The target is a probable molybdenum cofactor guanylyltransferase from Archaea.

Target sequence: MIGAVLAGGRGRRFGGDKLLFRISGKPLLLYTIERLEQAEKIDEIVLVASKENAEKLRDFGHDVVVDELMIGPMGGIFTALSLGDAFVVAGDMPLLVPEFIDFIVERFEEAKKPACVPRWSNGYLEPLHAAYSSSFRDFLEERIKSRNYAINQAIRESDACYIEIEKLPEGWRESFFNVNTREDLRRLTPLRTRDNPDTLR

Starting binder sequence: QEFRFLTEEDEERLKAYMKELYAEYVEYFGEEGAFGPDGSLSDEFLRYMADKFLDYYERNYGFLDEDDEEEFKEAIRAYLEEQYL

Predicted complex (target, then binder):
Amino acid sequence: MIGAVLAGGRGRRFGGDKLLFRISGKPLLLYTIERLEQAEKIDEIVLVASKENAEKLRDFGHDVVVDELMIGPMGGIFTALSLGDAFVVAGDMPLLVPEFIDFIVERFEEAKKPACVPRWSNGYLEPLHAAYSSSFRDFLEERIKSRNYAINQAIRESDACYIEIEKLPEGWRESFFNVNTREDLRRLTPLRTRDNPDTLR
Amino acid sequence: QEFRFLTEEDEERLKAYMKELYAEYVEYFGEEGAFGPDGSLSDEFLRYMADKFLDYYERNYGFLDEDDEEEFKEAIRAYLEEQYL
């Protein structure tokens, strides 16, 4: 399956290009890409860029496609699905769990539904950590024409498959972590008190 | 309704998310990190929450223009002050 990384966000609140911001010498986007590369069900990675950042993204070693819609995540998903079925992630998710990605892709392949989307018990969806059929693109096209850009509504109005997050290993929930703020960067530092190989507690 | 950009159902989900974000912020930065010396909410905490909520909105609904973004930030600030002050 294609792994599509949405990298066309505006970045206004982060003070520049968030995805190129370096954490321990490595761009944030590269953390996301490297985690996605570890998923066994992902055969090819594609970066979904804006016109403004597409050239900067070509150096990451994967094909780049341009989202020309500039409407939010729906535009990025719509662009990715022109290439086929895709597992879609945001570019700011440095803690992706490869086993969880493979689980979702397997459930998507078994269900044969337009989408397979993680869902919290309160009904909140994870649309930027989900599998989509290329057929879902036609569904999105109709919504784009009517300026209905809410991807969560599009999923709920489709015949989607849902993955109940609370029924899965709790350690998989870190897969949803995304970097929006400088405070989020502190969560990327491993806790050392229990991982020190020279001392045990 | 406190957030005109959201459905009532999504507004309730956002409020539940706010409680989780507060608990998480306090775990990493302490309660004193969320409040200034006069007992008001700290600017750092307010910026953190606003950025998280704008990301929540944009991931689900698409991009806000600059004026709507500022209106949303003001609603978030008002809600947080009501909850924690």

Nothing here is measured in a laboratory: all structures and outcomes are computed predictions.

## Mutant 1: position 61

The mutation p.Tyr61Leu replaces an aromatic residue in binder helix 2 that rests against target Ala150. Predicted affinity for the target falls sharply, and the starting design remains the baseline. The mutant cannot be placed reliably on the target, so its contacts are unknown. Leucine keeps hydrophobicity but may lack the reach or flat face of the ring.

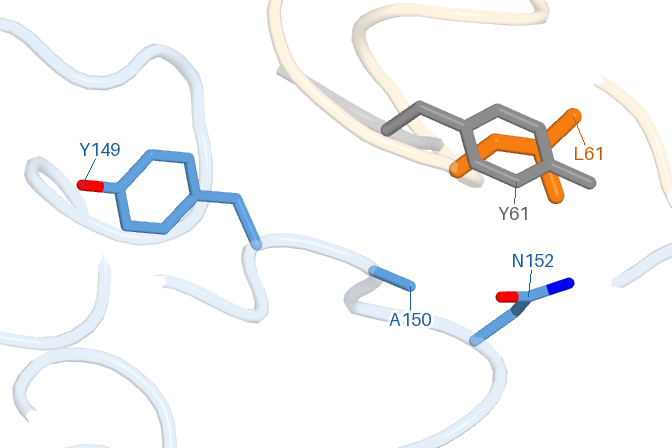
The p.Tyr61Leu site near target Tyr149, Ala150 and Asn152, with the old side chain gray, the new one orange and target residues blue. Each close-up shows one of several predicted models, with close polar atoms joined by dashes; the discussion ignores those that don't recur across predictions.

## Mutant 2: positions 16, 33 and 79

This mutant combines p.Ala16Glu in helix 1, p.Gly33Ser in a loop and p.Tyr79Phe in helix 3. None of the original residues contacts the target consistently. The modelled interaction gains strength, and all three mutations enter the baseline. Glu16 hydrogen-bonds to Asn122 in a target loop, while Ser33 and Phe79 make no lasting contact. The longer polar side chain is a plausible contributor, but its effect is not isolated.

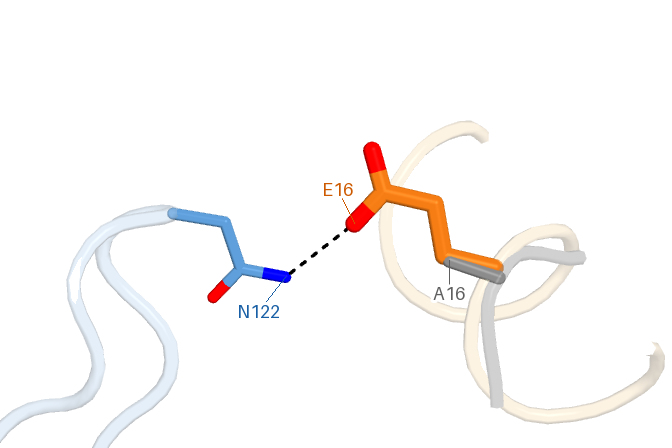
The p.Ala16Glu site with target Asn122.

## Mutant 3: positions 52, 55 and 59

Helix 2 receives p.Lys52Arg, p.Asp55Glu and p.Arg59Thr. Lys52 touches target Asn180 and pairs with Asp184. Asp55 hydrogen-bonds to target Asn178 and Asn180, and Arg59 lies against target Leu128 while forming a salt bridge with Asp92. Together the mutations greatly reduce predicted binding and are discarded. No dependable bound arrangement emerges. Lengthening two side chains and removing a positive charge may disrupt this polar network, though no single mutation can be blamed.

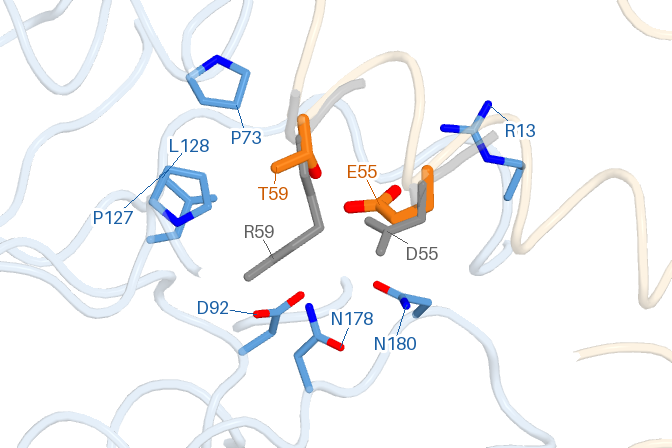
The p.Arg59Thr and p.Asp55Glu sites with nearby target residues, including Asp92, Leu128, Asn178 and Asn180.

## Mutant 4: position 61

With p.Tyr61Lys, the ring against target Ala150 gives way to a flexible, positively charged chain. Predicted recognition of the target is far poorer than in the baseline, which stands. Again the binding geometry is unresolved. Since neither leucine nor lysine substitutes for tyrosine, the site probably depends on the ring's shape or its hydroxyl.

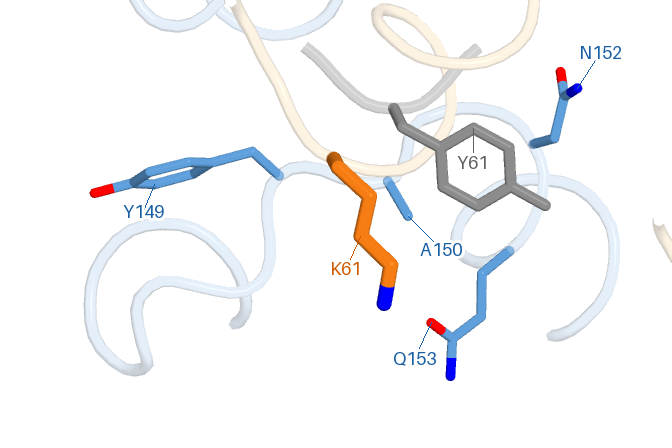
The p.Tyr61Lys site with target Tyr149, Ala150, Asn152 and Gln153.

## Mutant 5: position 58

The mutation p.Glu58Phe alters a helix 2 residue that only brushes target Arg12 and Pro73 in the baseline. Predicted affinity worsens, and glutamate stays. Phe58 does settle against target Gly72 and Pro73, but this contact apparently fails to make up for removing an acid from an arginine-rich neighborhood.

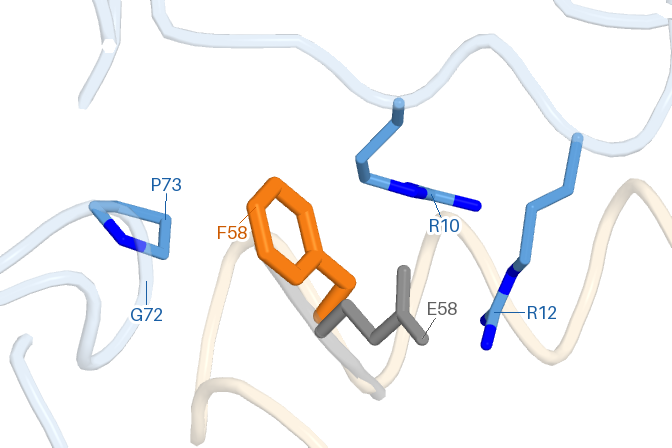
The p.Glu58Phe site with target Arg10, Arg12, Gly72 and Pro73.

## Mutant 6: position 55

In p.Asp55Trp, a large ring replaces the aspartate that hydrogen-bonds to target Asn178 and Asn180 despite lying near the like-charged Asp92. The computed interaction loses much of its strength, and the baseline holds. Trp55 touches both asparagines but hydrogen-bonds only to Asn180. Binder Arg59 and Asn60 gain polar contacts, while Asp10 and Glu16 in helix 1 lose theirs. The extra bulk probably disturbs the fit beyond its own site.

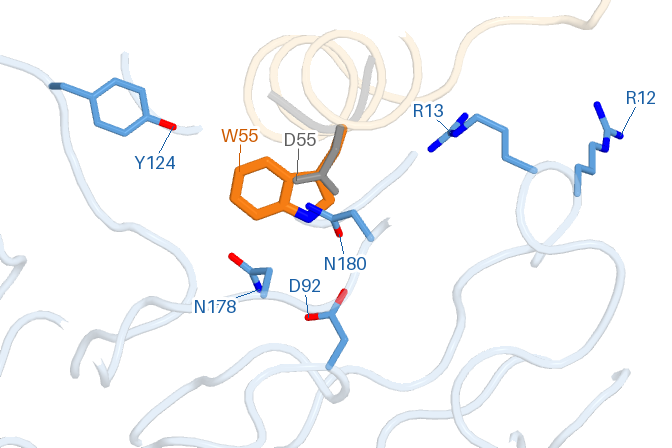
The p.Asp55Trp site with nearby target residues, including Asp92, Asn178 and Asn180.

## Mutant 7: position 24

The mutation p.Glu24Asp shortens a helix 1 side chain that forms a salt bridge with target Arg187. It does essentially nothing to predicted binding and is not adopted. Asp24 only grazes the arginine, which suggests that the original bridge contributes little. Exposed ion pairs often yield little because water already solvates both charges well.

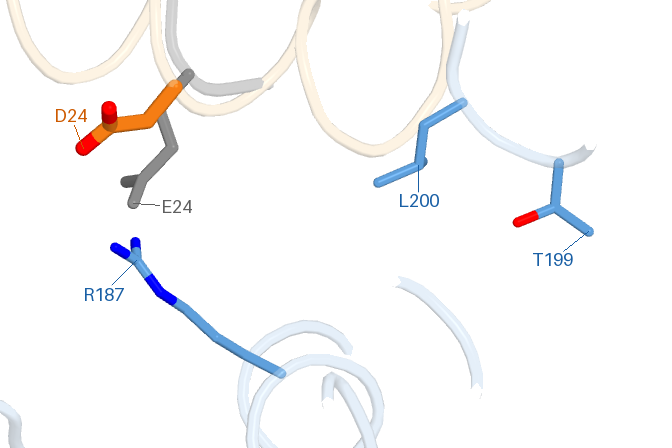
The p.Glu24Asp site with target Arg187, Thr199 and Leu200.

## Mutant 8: position 24

With p.Glu24Thr, the same partner of target Arg187 becomes small and neutral. Modelled recognition improves over the baseline, and Thr24 is carried forward. It has no persistent target contact, although binder Asn60 gains a hydrogen bond to target Asn152. Both substitutions suggest that this salt bridge is dispensable, but local contacts do not explain threonine's advantage.

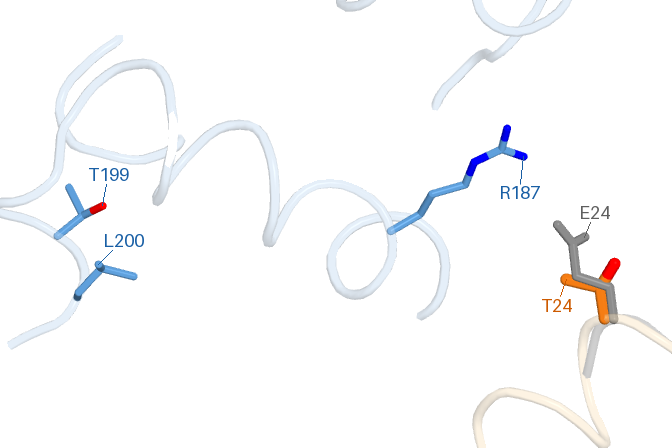
The p.Glu24Thr site with target Arg187, Thr199 and Leu200.

## Mutant 9: positions 6, 29 and 51

Here p.Leu6Ile joins p.Phe29Tyr and p.Asp51Asn. Leu6, in a loop, has no regular target contact. Phe29 in helix 1 leans on target Glu183 and Arg186, and Asp51 in helix 2 touches target Thr181 and pairs with target Arg13. Predicted affinity drops steeply, so none is kept. Ile6 remains uninvolved, Tyr29 merely skims target Pro197, and Asn51 keeps its neighbors without the salt bridge. Lost charge pairing and displacement at position 29 are both possible causes.

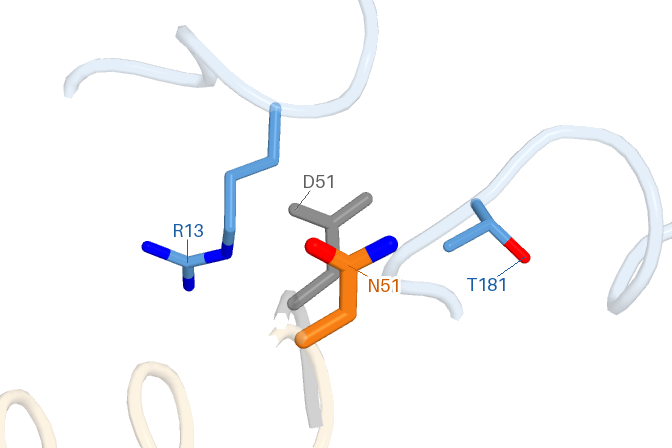
The p.Asp51Asn site with target Arg13 and Thr181.

## Mutant 10: position 29

The mutation p.Phe29Glu puts an acid in place of the ring lying against target Glu183 and Arg186. The predicted interaction strengthens, and Glu29 joins the baseline. It forms salt bridges with Arg186 and Arg187 on a target helix. Binder Tyr48 also gains a hydrogen bond to Arg187, while Lys52 loses one to Asn180. A carboxylate seems to complement the adjacent arginines better than a hydrophobic ring does.

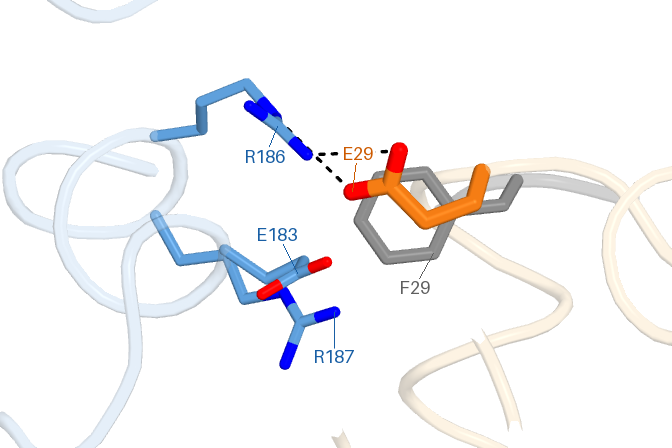
The p.Phe29Glu site with target Glu183, Arg186 and Arg187.

## Mutant 11: position 62

The mutation p.Gly62Ala adds a methyl group in the loop after helix 2, where glycine lightly contacts target Ile71, Gly72, Pro73 and Tyr149. This severely reduces predicted binding, and glycine is retained. Ala62 presses against Tyr149, and among other rearrangements the binder's Asp51 and Asn60 lose their bonds to target Arg13 and Asn152, respectively. The loop may need glycine's small size or its unusual backbone freedom.

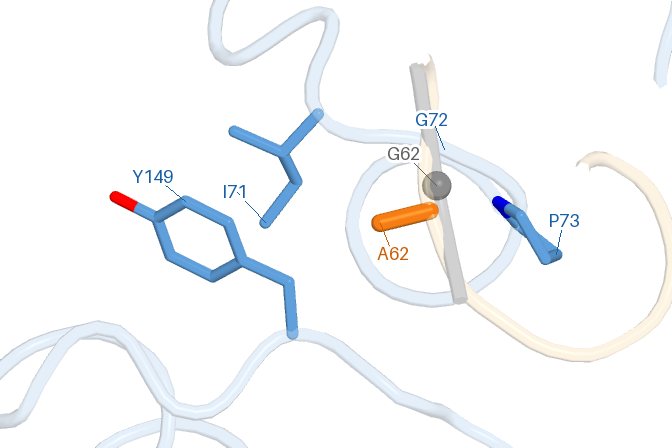
The p.Gly62Ala site with target Ile71, Gly72, Pro73 and Tyr149.

## Mutant 12: position 63

In the same loop, p.Phe63Asp replaces a residue that nestles against target Arg10, Met70, Ile71 and Gly72 and shares a backbone hydrogen bond with Ile71. Computed recognition is far poorer than in the baseline, which is unchanged. Asp63 makes only glancing contact with target Gly9 and Arg10, and the binder shifts position. The ring likely serves as a hydrophobic anchor that a small acid cannot replace, even beside an arginine.

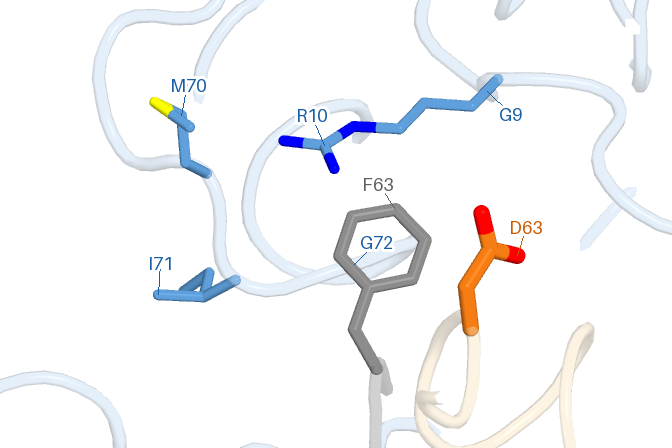
The p.Phe63Asp site with target Gly9, Arg10, Met70, Ile71 and Gly72.

## Mutant 13: position 2

The mutation p.Glu2Leu changes a loop residue near the binder's amino terminus with no sustained target contact. Predicted affinity declines, and the mutation is dropped. Leu2 also stays clear of the target, yet binder Asp10 loses its hydrogen bond to target Asn152, and Asp51 loses contact with target Thr181 and its bridge to target Arg13. Nothing at position 2 explains these distant changes.

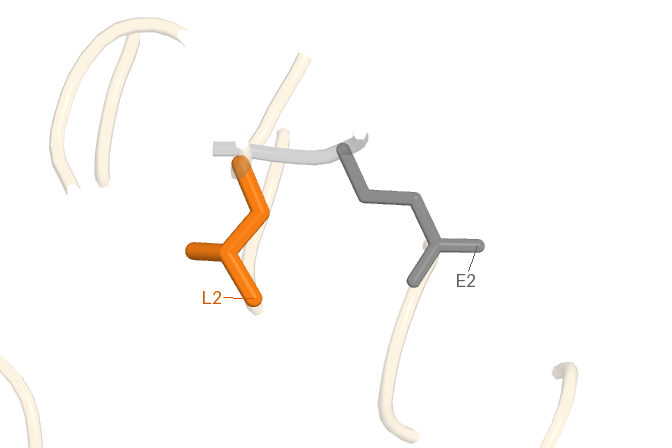
The p.Glu2Leu site, with no target residue close enough to be drawn.

## Mutant 14: positions 28, 29 and 63

This mutant carries p.Tyr28Leu, p.Glu29Tyr and p.Phe63Asp. In the baseline, Tyr28 lies against target Arg187, Glu29 pairs with Arg186 and Arg187, and Phe63 occupies the patch around target Ile71. The modelled interaction weakens greatly, and the set is rejected. The binder moves, with Leu28 and Tyr29 meeting target Pro197 and Asp63 hydrogen-bonding to the backbone of target Arg10. Since p.Phe63Asp alone carries a large predicted cost, the other mutations cannot be judged here.

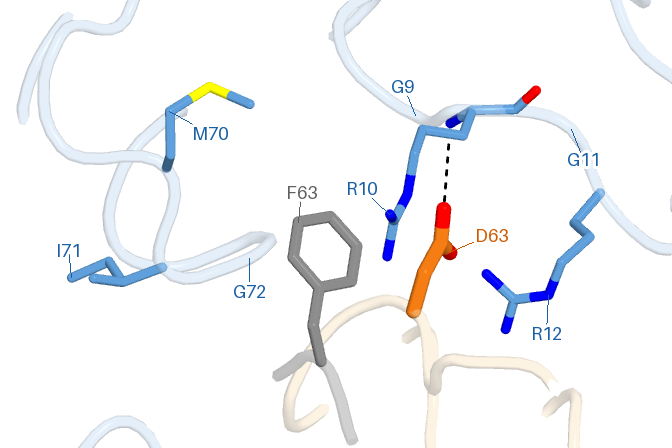
The p.Phe63Asp site in the triple mutant, with target Gly9 to Arg12 and Met70 to Gly72.

## Mutant 15: position 55

On its own, p.Asp55Glu adds a methylene to the acid that hydrogen-bonds to target Asn178 and Asn180. Predicted binding is greatly reduced, and aspartate remains. Glu55 loses those bonds, stays near target Asp92 and forms a salt bridge with target Arg13, which binder Asp51 relinquishes. Taken with the tryptophan result, this suggests that the site needs a short side chain. This mutation could also account for much of the loss in mutant 3.

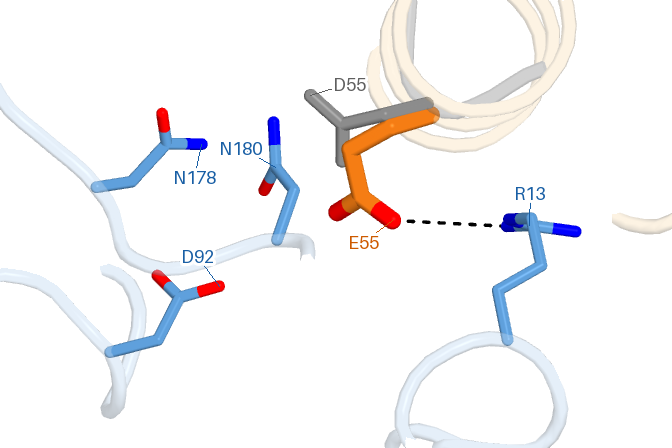
The p.Asp55Glu site with target Arg13, Asp92, Asn178 and Asn180.

## Mutant 16: position 60

The mutation p.Asn60His replaces a helix 2 amide that hydrogen-bonds to target Tyr124 and Asn152, while its backbone bonds to target Ile151. Predicted recognition falls far below that of the baseline, which keeps asparagine. His60 preserves the backbone bond and touches target Pro127 and Asn152, but makes neither of the other hydrogen bonds. The larger ring probably cannot place its donor and acceptor atoms where the amide does.

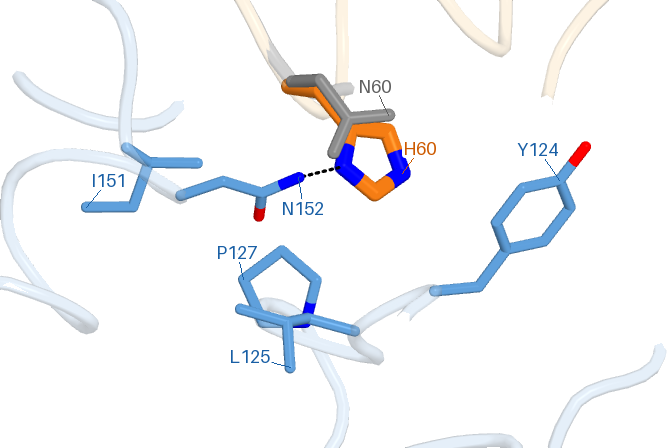
The p.Asn60His site with target Tyr124, Leu125, Pro127, Ile151 and Asn152.

## Mutant 17: position 28

With p.Tyr28Glu, an acid replaces the helix 1 ring that rests on target Arg187. Predicted affinity is much lower, and tyrosine stays. Glu28 finds no stable partner, and the binder's Glu16 and Arg47 lose their bonds to target Asn122 and Glu183, respectively. Unlike position 29, this position seems to meet the arginine best with an aromatic surface, perhaps through a cation–π interaction.

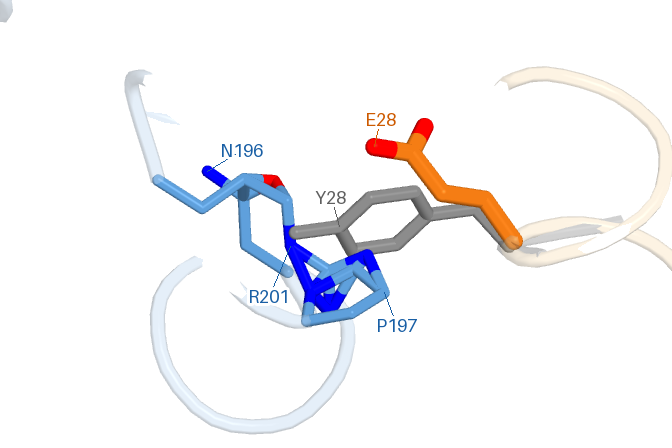
The p.Tyr28Glu site with target Asn196, Pro197 and Arg201, with the old binder laid onto the new pose.

## The resulting design

The best design is mutant 10, which carries p.Ala16Glu, p.Glu24Thr, p.Phe29Glu, p.Gly33Ser and p.Tyr79Phe. Its predicted binding is far better than that of the starting design, and its interface is modelled with confidence.

Final binder sequence: QEFRFLTEEDEERLKEYMKELYATYVEYEGEESAFGPDGSLSDEFLRYMADKFLDYYERNYGFLDEDDEEEFKEAIRAFLEEQYL

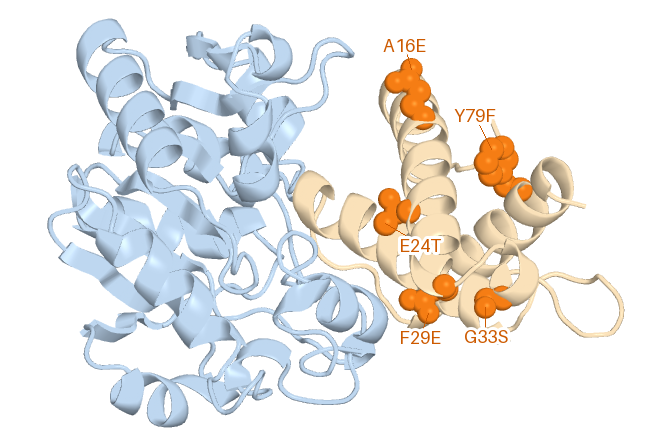
The whole final complex, with the target pale blue, the binder pale orange and side chains that differ from the start as orange spheres.

## What the target wants

The predictions favor an interface built on helix 2 and the loop after it. They call for a short acid at binder position 55 for target Asn178 and Asn180, and a compact amide at 60 for Tyr124 and Asn152. Tyrosine at 61, glycine at 62 and a hydrophobic ring at 63 complete this stretch, and an acid is preferred to phenylalanine at 58. Binder Asp51, Lys52 and Arg59 pair with target Arg13, Asp184 and Asp92, respectively, although none is tested alone.

On helix 1, the predictions favor tyrosine at 28 and glutamate at 29 for the target's Arg186–Arg187 patch, with threonine at 24. Glu16 reaches target Asn122, but its benefit is seen only in combination.

The changes to avoid are added bulk at 55, 60 or 62 and loss of the rings at 28, 61 or 63. Even a charge-preserving substitution can be costly in these predictions, and an acid placed near an arginine seems to help only when it is positioned to pair with it and sacrifices no better contact.